The target is a bacterial acylphosphatase.

Target sequence: MVARVFVSGFVQNVGYRQFVKRIAYETGLNGWVRNLSDGRVESLFSGSRDEIEKAIEECWKGPFLSEVESVNVQWEKAEKELGSFEIL

Starting antibody Fv, heavy chain (HC) and light chain (LC), each numbered sequentially from its first residue: VH: EVQLVESGGGLVQPGGSLRLSCAASGFTSSSSKYHWVRQAPGKGLEWVASINPKNGAAYYADSVKGRFTISADTSKNTAYLQMNSLRAEDTAVYYCARRNDDEGAGLSYWGQGTLVTVSS VL: DIQMTQSPSSLSASVGDRVTITCRASQSIDNDLAWYQQKPGKAPKLLIYSASSLQSGVPSRFSGSRSGTDFTLTISSLQPEDFATYYCQQYYDTSATFGQGTKVEIK

A model of the two together, with the target as the first chain:
Amino acid sequence: MVARVFVSGFVQNVGYRQFVKRIAYETGLNGWVRNLSDGRVESLFSGSRDEIEKAIEECWKGPFLSEVESVNVQWEKAEKELGSFEIL
Amino acid sequence: EVQLVESGGGLVQPGGSLRLSCAASGFTSSSSKYHWVRQAPGKGLEWVASINPKNGAAYYADSVKGRFTISADTSKNTAYLQMNSLRAEDTAVYYCARRNDDEGAGLSYWGQGTLVTVSS
Amino acid sequence: DIQMTQSPSSLSASVGDRVTITCRASQSIDNDLAWYQQKPGKAPKLLIYSASSLQSGVPSRFSGSRSGTDFTLTISSLQPEDFATYYCQQYYDTSATFGQGTKVEIK
């Protein structure tokens, strides 16, 4: 399964990308995370549906001082192998 | 004026329950988290629980997980800490704290605290 | 969990002294560290955020620095109102961990 996840709010420059990478390692997910120029954080998660759903739940919490306003999830087909989770 | 006011503390026996309130005023962001931080007499600060009031996402210190529940009512600008199965080690002053929503990091606003005493 | 080891637990100093307090994180936390001052019977007061950024209204004699996982709060010339307990706090993950505190006492 693959999910593309967009997070909005006070989410850049608060350690959000490193937080997502930690979640991915703890849940066994592949993919990546990056900052978008519009202030959002975008993640691509590859793994089981249950593991991806746990990661999405954690995205709503965020790092201690983050302020998450929305988490938008787009489920996608696994067309391409994704490597170990990385920050882009 | 930005203000946080805690209430609901008191004396309770072990195994009892209390509900703390944190009333917020003067904050402009509806998604700024509420944080509960406690301090046992003569001891240091310990984070207890946090909530994102926008979506209700809540998280807890291991020492209180399963016994405490944090919630928020955005229409009243208030957060709550429901404390169940209280133990002597929960005796502390409980502070509510928040980040200033238009400045940098750190907990810049704190209430006066409310005392919870759990006596055996 | 990220542990914050704060030292010393207490110190005695005179007005005008230079005081340094350290916190060590058990892992990398980038610059996600704050310093607080607390006086007896009062709530904590934010002094420093992001390891080295001075909170508005805090005197410039307070400064913070980082070297790897070691963080330092410095008071360049101690004033009578600075006798208090100081705490560091990490905010790198969803939880927060405070150091155990450093009490600064008058000599």
């Amino acid at each position: 399964m693959v999910a593309r996840v967009f997070v909005s709010g006070f989410v850049q420059n608060v350690g959000y990308r490193q937080f997502v990478k930690r979640i991915a390692y703890e849940t066994g997910l592949n993919g990546w995370v990056r900052n978008l120029s519009d202030g959002r954080v975008e993640s691509l998660f590859s793994g089981s549906r249950d593991e991806i759903e746990k990661a999405i739940e954690e995205c709503w919490k965020g790092p201690f001082l983050s302020e998450v306003e929305s988490v938008n999830v787009q489920w996608e087909k696994a067309e391409k192998e994704l490597g170990s989770f990385e920050i882009l | 004026e930005v203000q946080l006011v805690e209430s609901g503390g008191g004396l309770v026996q072990p195994g009892g329950s209390l509900r703390l309130s944190c009333a917020a005023s003067g904050f402009t962001s509806s998604s700024s988290k509420y944080h509960w931080v406690r301090q046992a007499p003569g001891k240091g600060l310990e984070w207890v629980a946090s909530i994102n009031p926008k979506n209700g996402a809540a998280y807890y210190a291991d020492s209180v997980k399963g016994r405490f529940t944090i919630s928020a009512d955005t229409s009243k600008n208030t957060a709550y800490l429901q404390m169940n199965s209280l133990r002597a080690e929960d005796t502390a002053v409980y502070y509510c704290a928040r980040r200033n929503d238009d400045e940098g990091a750190g907990l810049s606003y704190w209430g006066q605290g409310t005392l919870v005493t759990v006596s055996s | 969990d990220i542990q914050m080891t704060q030292s010393p637990s207490s110190l005695s100093a005179s007005v005008g002294d230079r005081v340094t307090i350290t916190c060590r994180a058990s892992q990398s936390i980038d610059n996600d560290l704050a310093w607080y001052q607390q006086k007896p019977g009062k709530a904590p007061k934010l002094l420093i955020y992001s390891a080295s950024s001075l909170q508005s209204g805090v005197p410039s004699r307070f400064s913070g620095s980082r070297s790897g996982t070691d963080f330092t709060l410095t008071i360049s010339s101690l004033q009578p109102e600075d006798f208090a307990t100081y705490y560091c706090q990490q905010y790198y993950d969803t939880s927060a961990t405070f150091g155990q505190g450093t009490k600064v006492e008058i000599k």

Every structure and every effect described here was computed, judged from the predicted binding interface, and none was measured.

Trial 1 made the mutation HC K54Y, in CDR-H2. In the parent, K54 lay at the margin of the interface, with only slight contact to target V68 and E69. The change is predicted to be neutral, so the parent stayed as it was. Y54 packed more fully against E69. A likely reason for the even result is that the extra ring contact was offset by the loss of a positive charge beside an acidic residue.

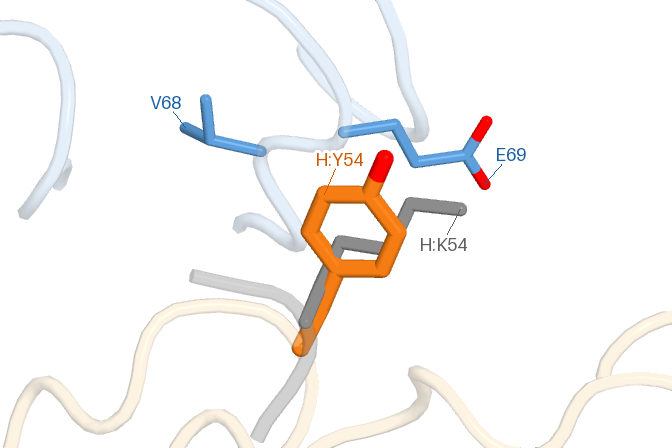
HC K54Y near target V68 and E69, with the old side chain in gray, the new one in orange and the target's residues in blue. The close-ups each come from a single predicted structure, whose polar contacts are dashed; only those that persist from model to model count as bonds in the text.

Trial 2 made the mutation LC T94I, in CDR-L3, where T94 packed against target F19. It is predicted to be neutral, and the parent was kept. I94 still packed against F19. Elsewhere, the side chain of HC K33 exchanged a hydrogen bond to the backbone of S66 for one to the backbone of G62, and HC N52 gained one to the backbone of W60. Isoleucine is greasier than threonine, but it met the same aromatic neighbor, which may be why little changed.

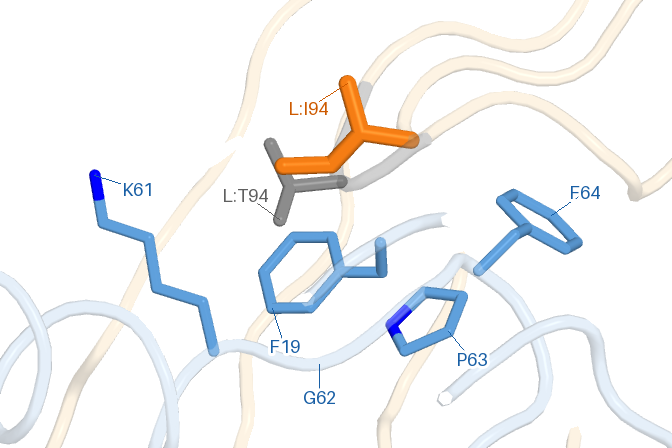
LC T94I with target F19, K61, G62, P63 and F64.

Trial 3 made the mutation HC R99F, in CDR-H3. R99 packed on target F10 and L65 and formed a salt bridge with E67. The variant is a poorer predicted binder, so R99 was retained. The model could no longer place the antibody on the target with confidence, which leaves no new contacts to read. Phenylalanine is large and could in principle sit beside F10 and L65, but it has no charge to offer E67, and that is the probable cost.

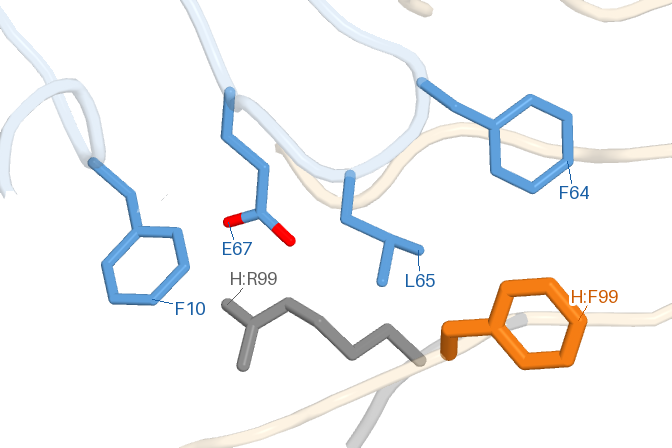
HC R99F laid onto the earlier design's pose, with target F10, F64, L65 and E67.

Trial 4 made the mutation LC D93S, in CDR-L3. D93 met the target through its backbone, which hydrogen-bonded with the backbone of F64. The swap is expected neither to help nor to hurt, and the parent was unchanged. S93 kept the same backbone-to-backbone bond. Since that contact doesn't depend on the side chain, losing the acid probably mattered little.

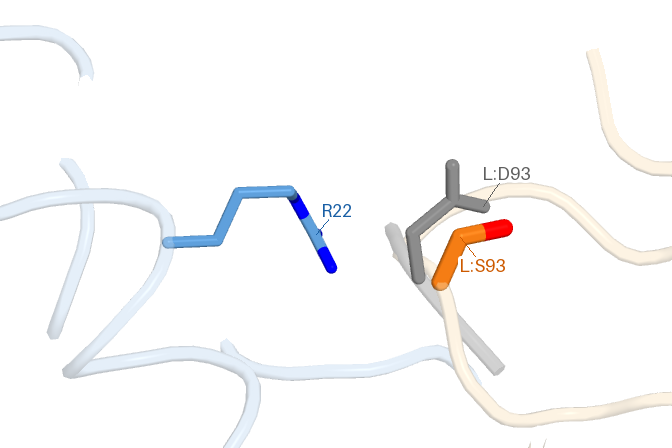
LC D93S with target R22.

Trial 5 returned to CDR-H3 with the mutation HC R99P. The parent still had R99 packed on target F10 and L65 and paired with E67. The mutation is predicted to impair binding, and it was not carried forward. As with phenylalanine, no trustworthy placement of the complex came back. Proline is also uncharged, so the loss of the pairing with E67 is again the simplest inference.

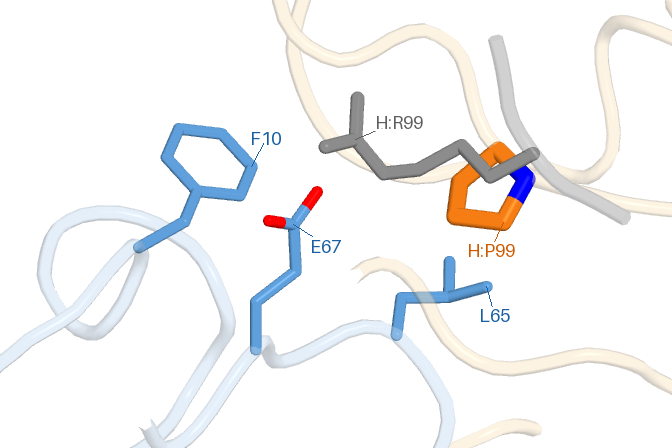
HC R99P with target F10, L65 and E67.

Trial 6 made the mutation LC D30Y, in CDR-L1, where D30 had only a glancing contact with target Q18. It is predicted to be neutral, and the parent stayed. Y30 packed on Q18 and hydrogen-bonded to it, so the model showed a richer contact without a better ranking. The contacts don't explain why the addition counted for so little.

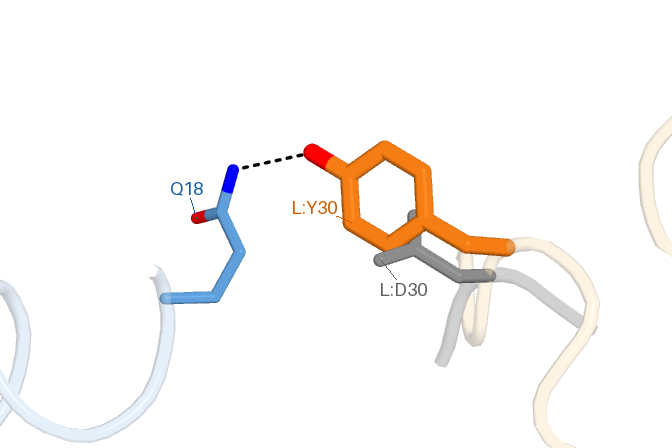
LC D30Y with target Q18.

Trial 7 made the mutation HC A105I, in CDR-H3. A105 was a small side chain with marginal contact to target L65. The variant is a better predicted binder, and it became the new parent. I105 packed on F10, V14 and L65, a nonpolar patch that alanine was too short to fill, which is the likely source of the gain. HC N52 also gained a hydrogen bond to the backbone of W60, while HC K33 lost its bond to the backbone of S66.

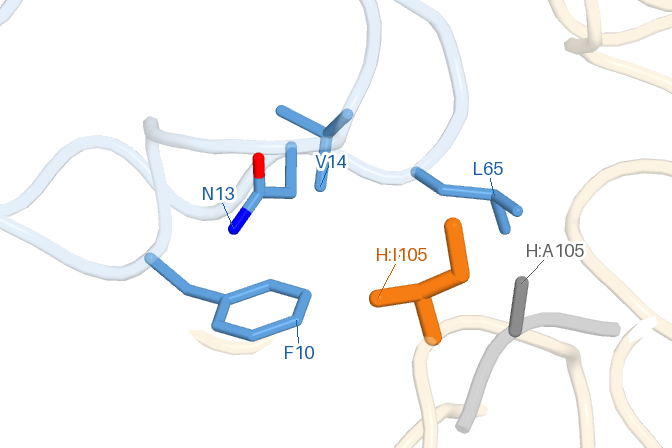
HC A105I with target F10, N13, V14 and L65.

Trial 8 repeated the mutation HC K54Y, now on the parent carrying A105I. Here K54 was more engaged than before, packing on target E69 and forming a salt bridge with it. The change is nonetheless predicted to be neutral, and K54 was kept. Y54 packed on E69 but gave up the salt bridge. Nearby, HC N55 and HC Y59 gained hydrogen bonds to the target's backbone, while HC N52 lost its bond to W60. Ring contact may again have made up for the missing charge.

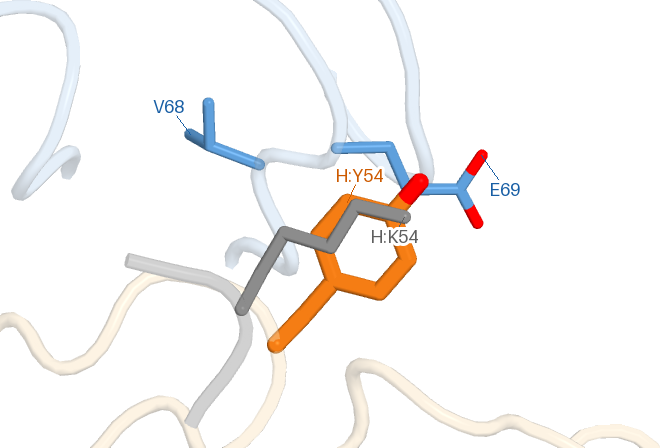
HC K54Y, on the parent carrying A105I, with target V68 and E69.

Trial 9 made the mutation HC K33Y, in CDR-H1. The K33 side chain hydrogen-bonded to the backbone of target K61, P63 and F64, all in one loop. The variant is a much poorer predicted binder, and K33 was retained. The predicted complex lost its confident placement. Tyrosine has a polar hydroxyl, but it lacks lysine's long, flexible, charged chain and was probably a poor substitute among so many backbone groups.

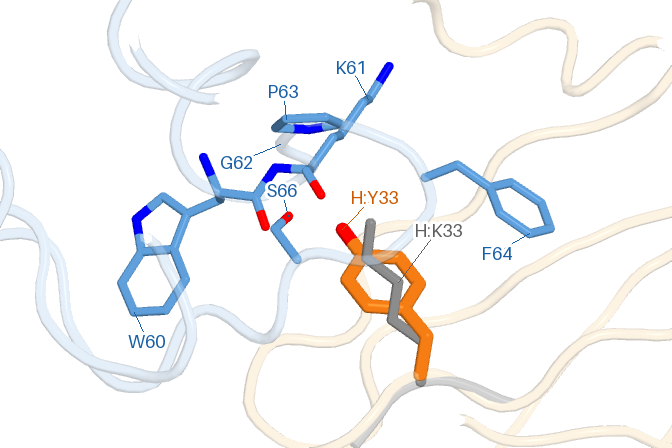
HC K33Y laid onto the earlier design's pose, with target W60, K61, G62, P63, F64 and S66.

Trial 10 made the mutation LC D93T. D93 still held the backbone-to-backbone hydrogen bond with target F64. The result is predicted to be neutral, and the parent stayed. T93 preserved that bond, just as serine had. The inference is the same: the backbone supplies the contact here, and the side chain is of minor importance.

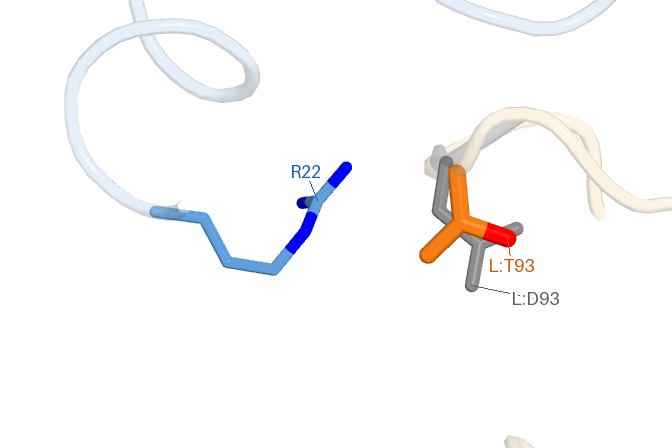
LC D93T with target R22.

Trial 11 made the mutation HC S31V, in CDR-H1. S31 packed on target E69 and hydrogen-bonded to it. The mutation is predicted to make no real difference, so S31 was kept. V31 lost the hydrogen bond but packed more widely, on E67, V68 and E69. Gaining nonpolar contact while losing a polar one is a plausible even trade.

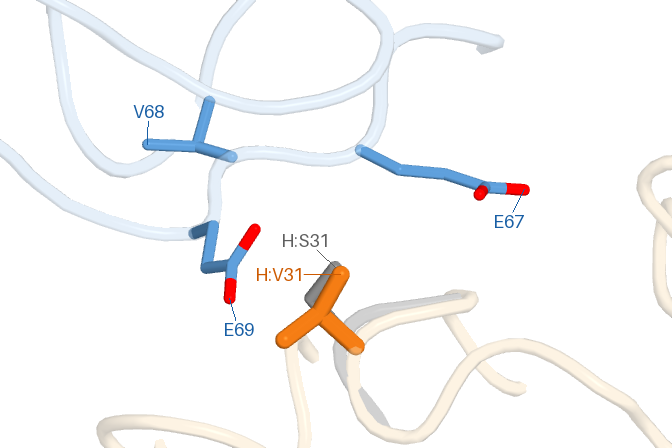
HC S31V with target E67, V68 and E69.

Trial 12 made the mutation HC R99Y. In this parent, R99 packed on target F10 and kept its salt bridge with E67. The mutation is predicted to be strongly deleterious, and it was dropped. Once more there was no reliable placement. Tyrosine brings both an aromatic ring and a polar hydroxyl, yet it carries no positive charge, which fits the idea that E67 needs a charged partner.

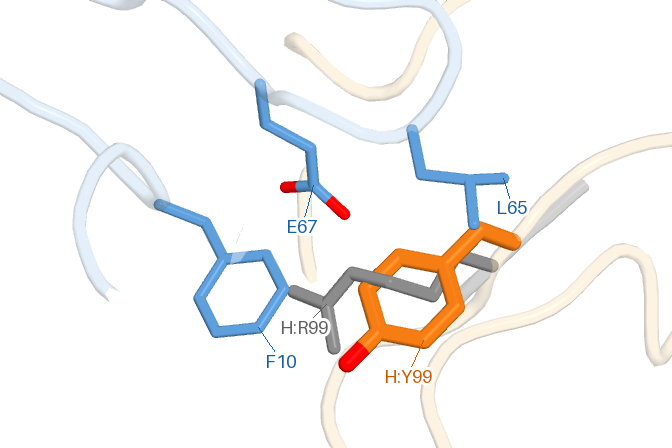
HC R99Y with target F10, L65 and E67.

Trial 13 made the mutation LC Y91N, in CDR-L3, where Y91 packed on target F64 and L65. The variant is predicted to improve binding, and it joined A105I in the new parent. N91 touched the same two residues, so the contacts alone don't account for the gain. Asparagine is smaller than tyrosine, and a tight fit may favor that, but this is only a tentative reading.

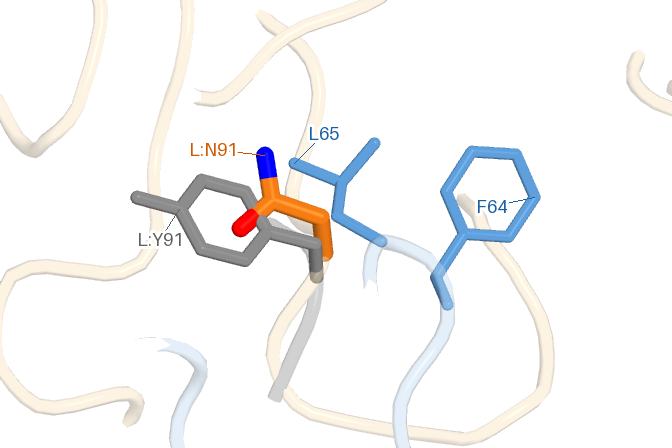
LC Y91N with target F64 and L65.

Trial 14 made the mutation HC K33F. K33 was still hydrogen-bonded through its side chain to the backbone of target K61, P63 and F64. The change is predicted to hurt binding badly, and K33 stayed. No dependable complex was produced. Phenylalanine can't form side-chain hydrogen bonds at all, so those bonds to the loop would have gone unreplaced.

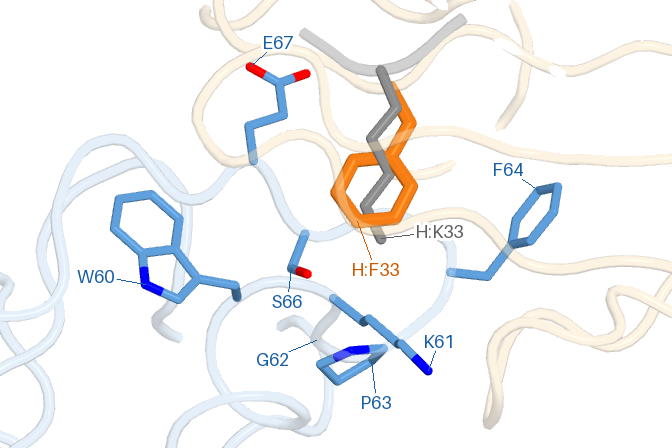
HC K33F laid onto the earlier design's pose, with target W60, K61, G62, P63, F64, S66 and E67.

Trial 15 repeated the mutation HC R99P on the parent carrying A105I and Y91N. R99 packed on target F10 and bridged to E67. The mutation is expected to be severely harmful, and the parent was unchanged. The placement was again uncertain, and losing the positive charge opposite E67 remains the likeliest cause.

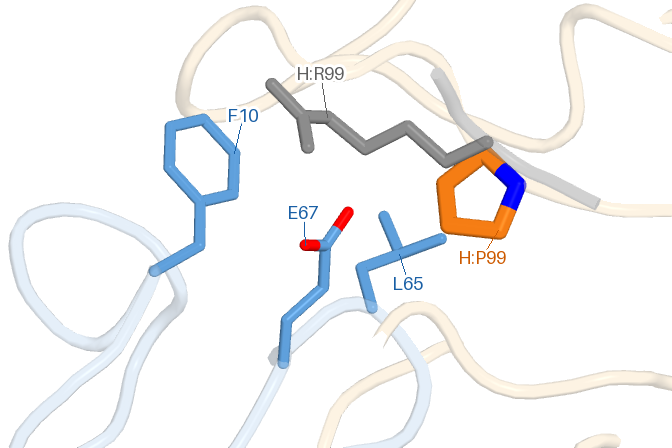
HC R99P, on the parent carrying A105I and Y91N, with target F10, L65 and E67.

Trial 16 made the mutation LC N91M, at the position changed in trial 13. N91 packed on target F64 and L65. The variant is a far poorer predicted binder, and N91 was kept. M91 touched the same two residues. Around it, HC K33 lost its bonds to the backbone of K61 and P63, gaining one to the backbone of S66 and another from its own backbone to E67. HC N52 lost its bond to W60, and HC S50 came to pack on F64. Methionine is bulkier and less polar than asparagine, which may have suited this spot badly, though the local contacts don't show how.

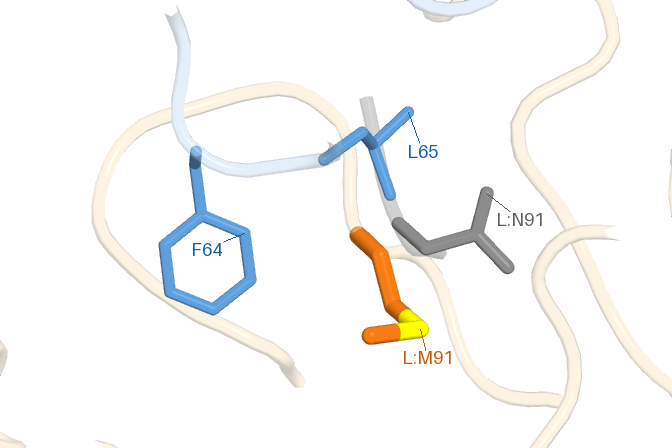
LC N91M, with the old binder laid onto the new pose, and target F64 and L65.

Trial 17 made the mutation HC N52L, in CDR-H2. The N52 side chain hydrogen-bonded to the backbone of target W60 and V68. The variant is predicted to be beneficial, and it became the new parent. L52 gave up those bonds and packed on E67, V68 and E69; nonpolar contact with V68 is the probable benefit. HC K33 rearranged much as it had in trial 16, so that shift alone can't explain the earlier loss.

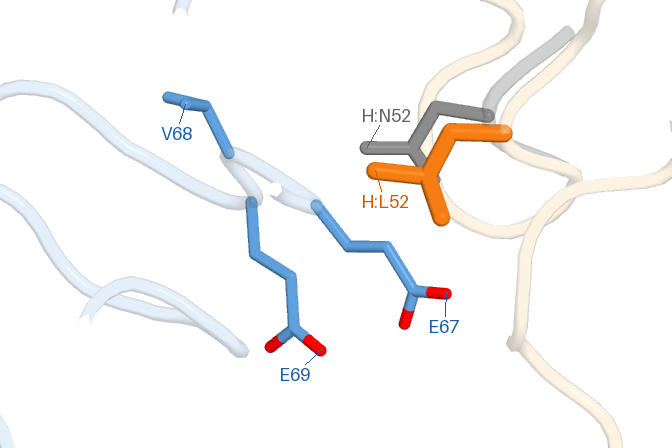
HC N52L, with the old binder laid onto the new pose, and target E67, V68 and E69.

The best design was therefore the last parent, carrying HC A105I, LC Y91N and HC N52L, and it is predicted to be a far better binder than the start.

Final antibody Fv, heavy and light chains: VH: EVQLVESGGGLVQPGGSLRLSCAASGFTSSSSKYHWVRQAPGKGLEWVASILPKNGAAYYADSVKGRFTISADTSKNTAYLQMNSLRAEDTAVYYCARRNDDEGIGLSYWGQGTLVTVSS VL: DIQMTQSPSSLSASVGDRVTITCRASQSIDNDLAWYQQKPGKAPKLLIYSASSLQSGVPSRFSGSRSGTDFTLTISSLQPEDFATYYCQQNYDTSATFGQGTKVEIK

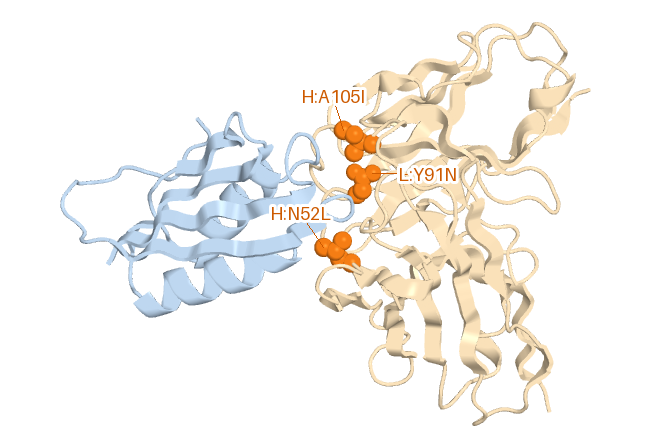
The whole final complex, with the target in pale blue, the binder in pale orange and the side chains that differ from the start as orange spheres.

What does this target want from a binder? The predictions most clearly favor two positive charges. HC 99 should stay arginine, facing E67 beside F10: phenylalanine, tyrosine and proline were all predicted to fail there. HC 33 should stay lysine, reaching the backbone of the loop around F64; neither tyrosine nor phenylalanine replaced it.

Nonpolar side chains are favored at HC 105, where isoleucine covers L65 and its neighbors, and at HC 52, where leucine lies along the strand from E67 to E69. LC 91, against F64 and L65, favors asparagine over tyrosine and especially over methionine, for reasons the contacts leave open.

Other positions were tolerant. HC 54 accepted lysine or tyrosine, HC 31 serine or valine, LC 94 threonine or isoleucine, and LC 30 aspartate or tyrosine. LC 93 accepted aspartate, serine or threonine while its backbone bonded to F64. HC H35, W47 and L107 and LC A96 also pack on F64 in the final model, but they were never varied, so their importance is untested. Above all, avoid giving up the charge at HC 99 or the lysine at HC 33, and don't assume that added contact means predicted gain.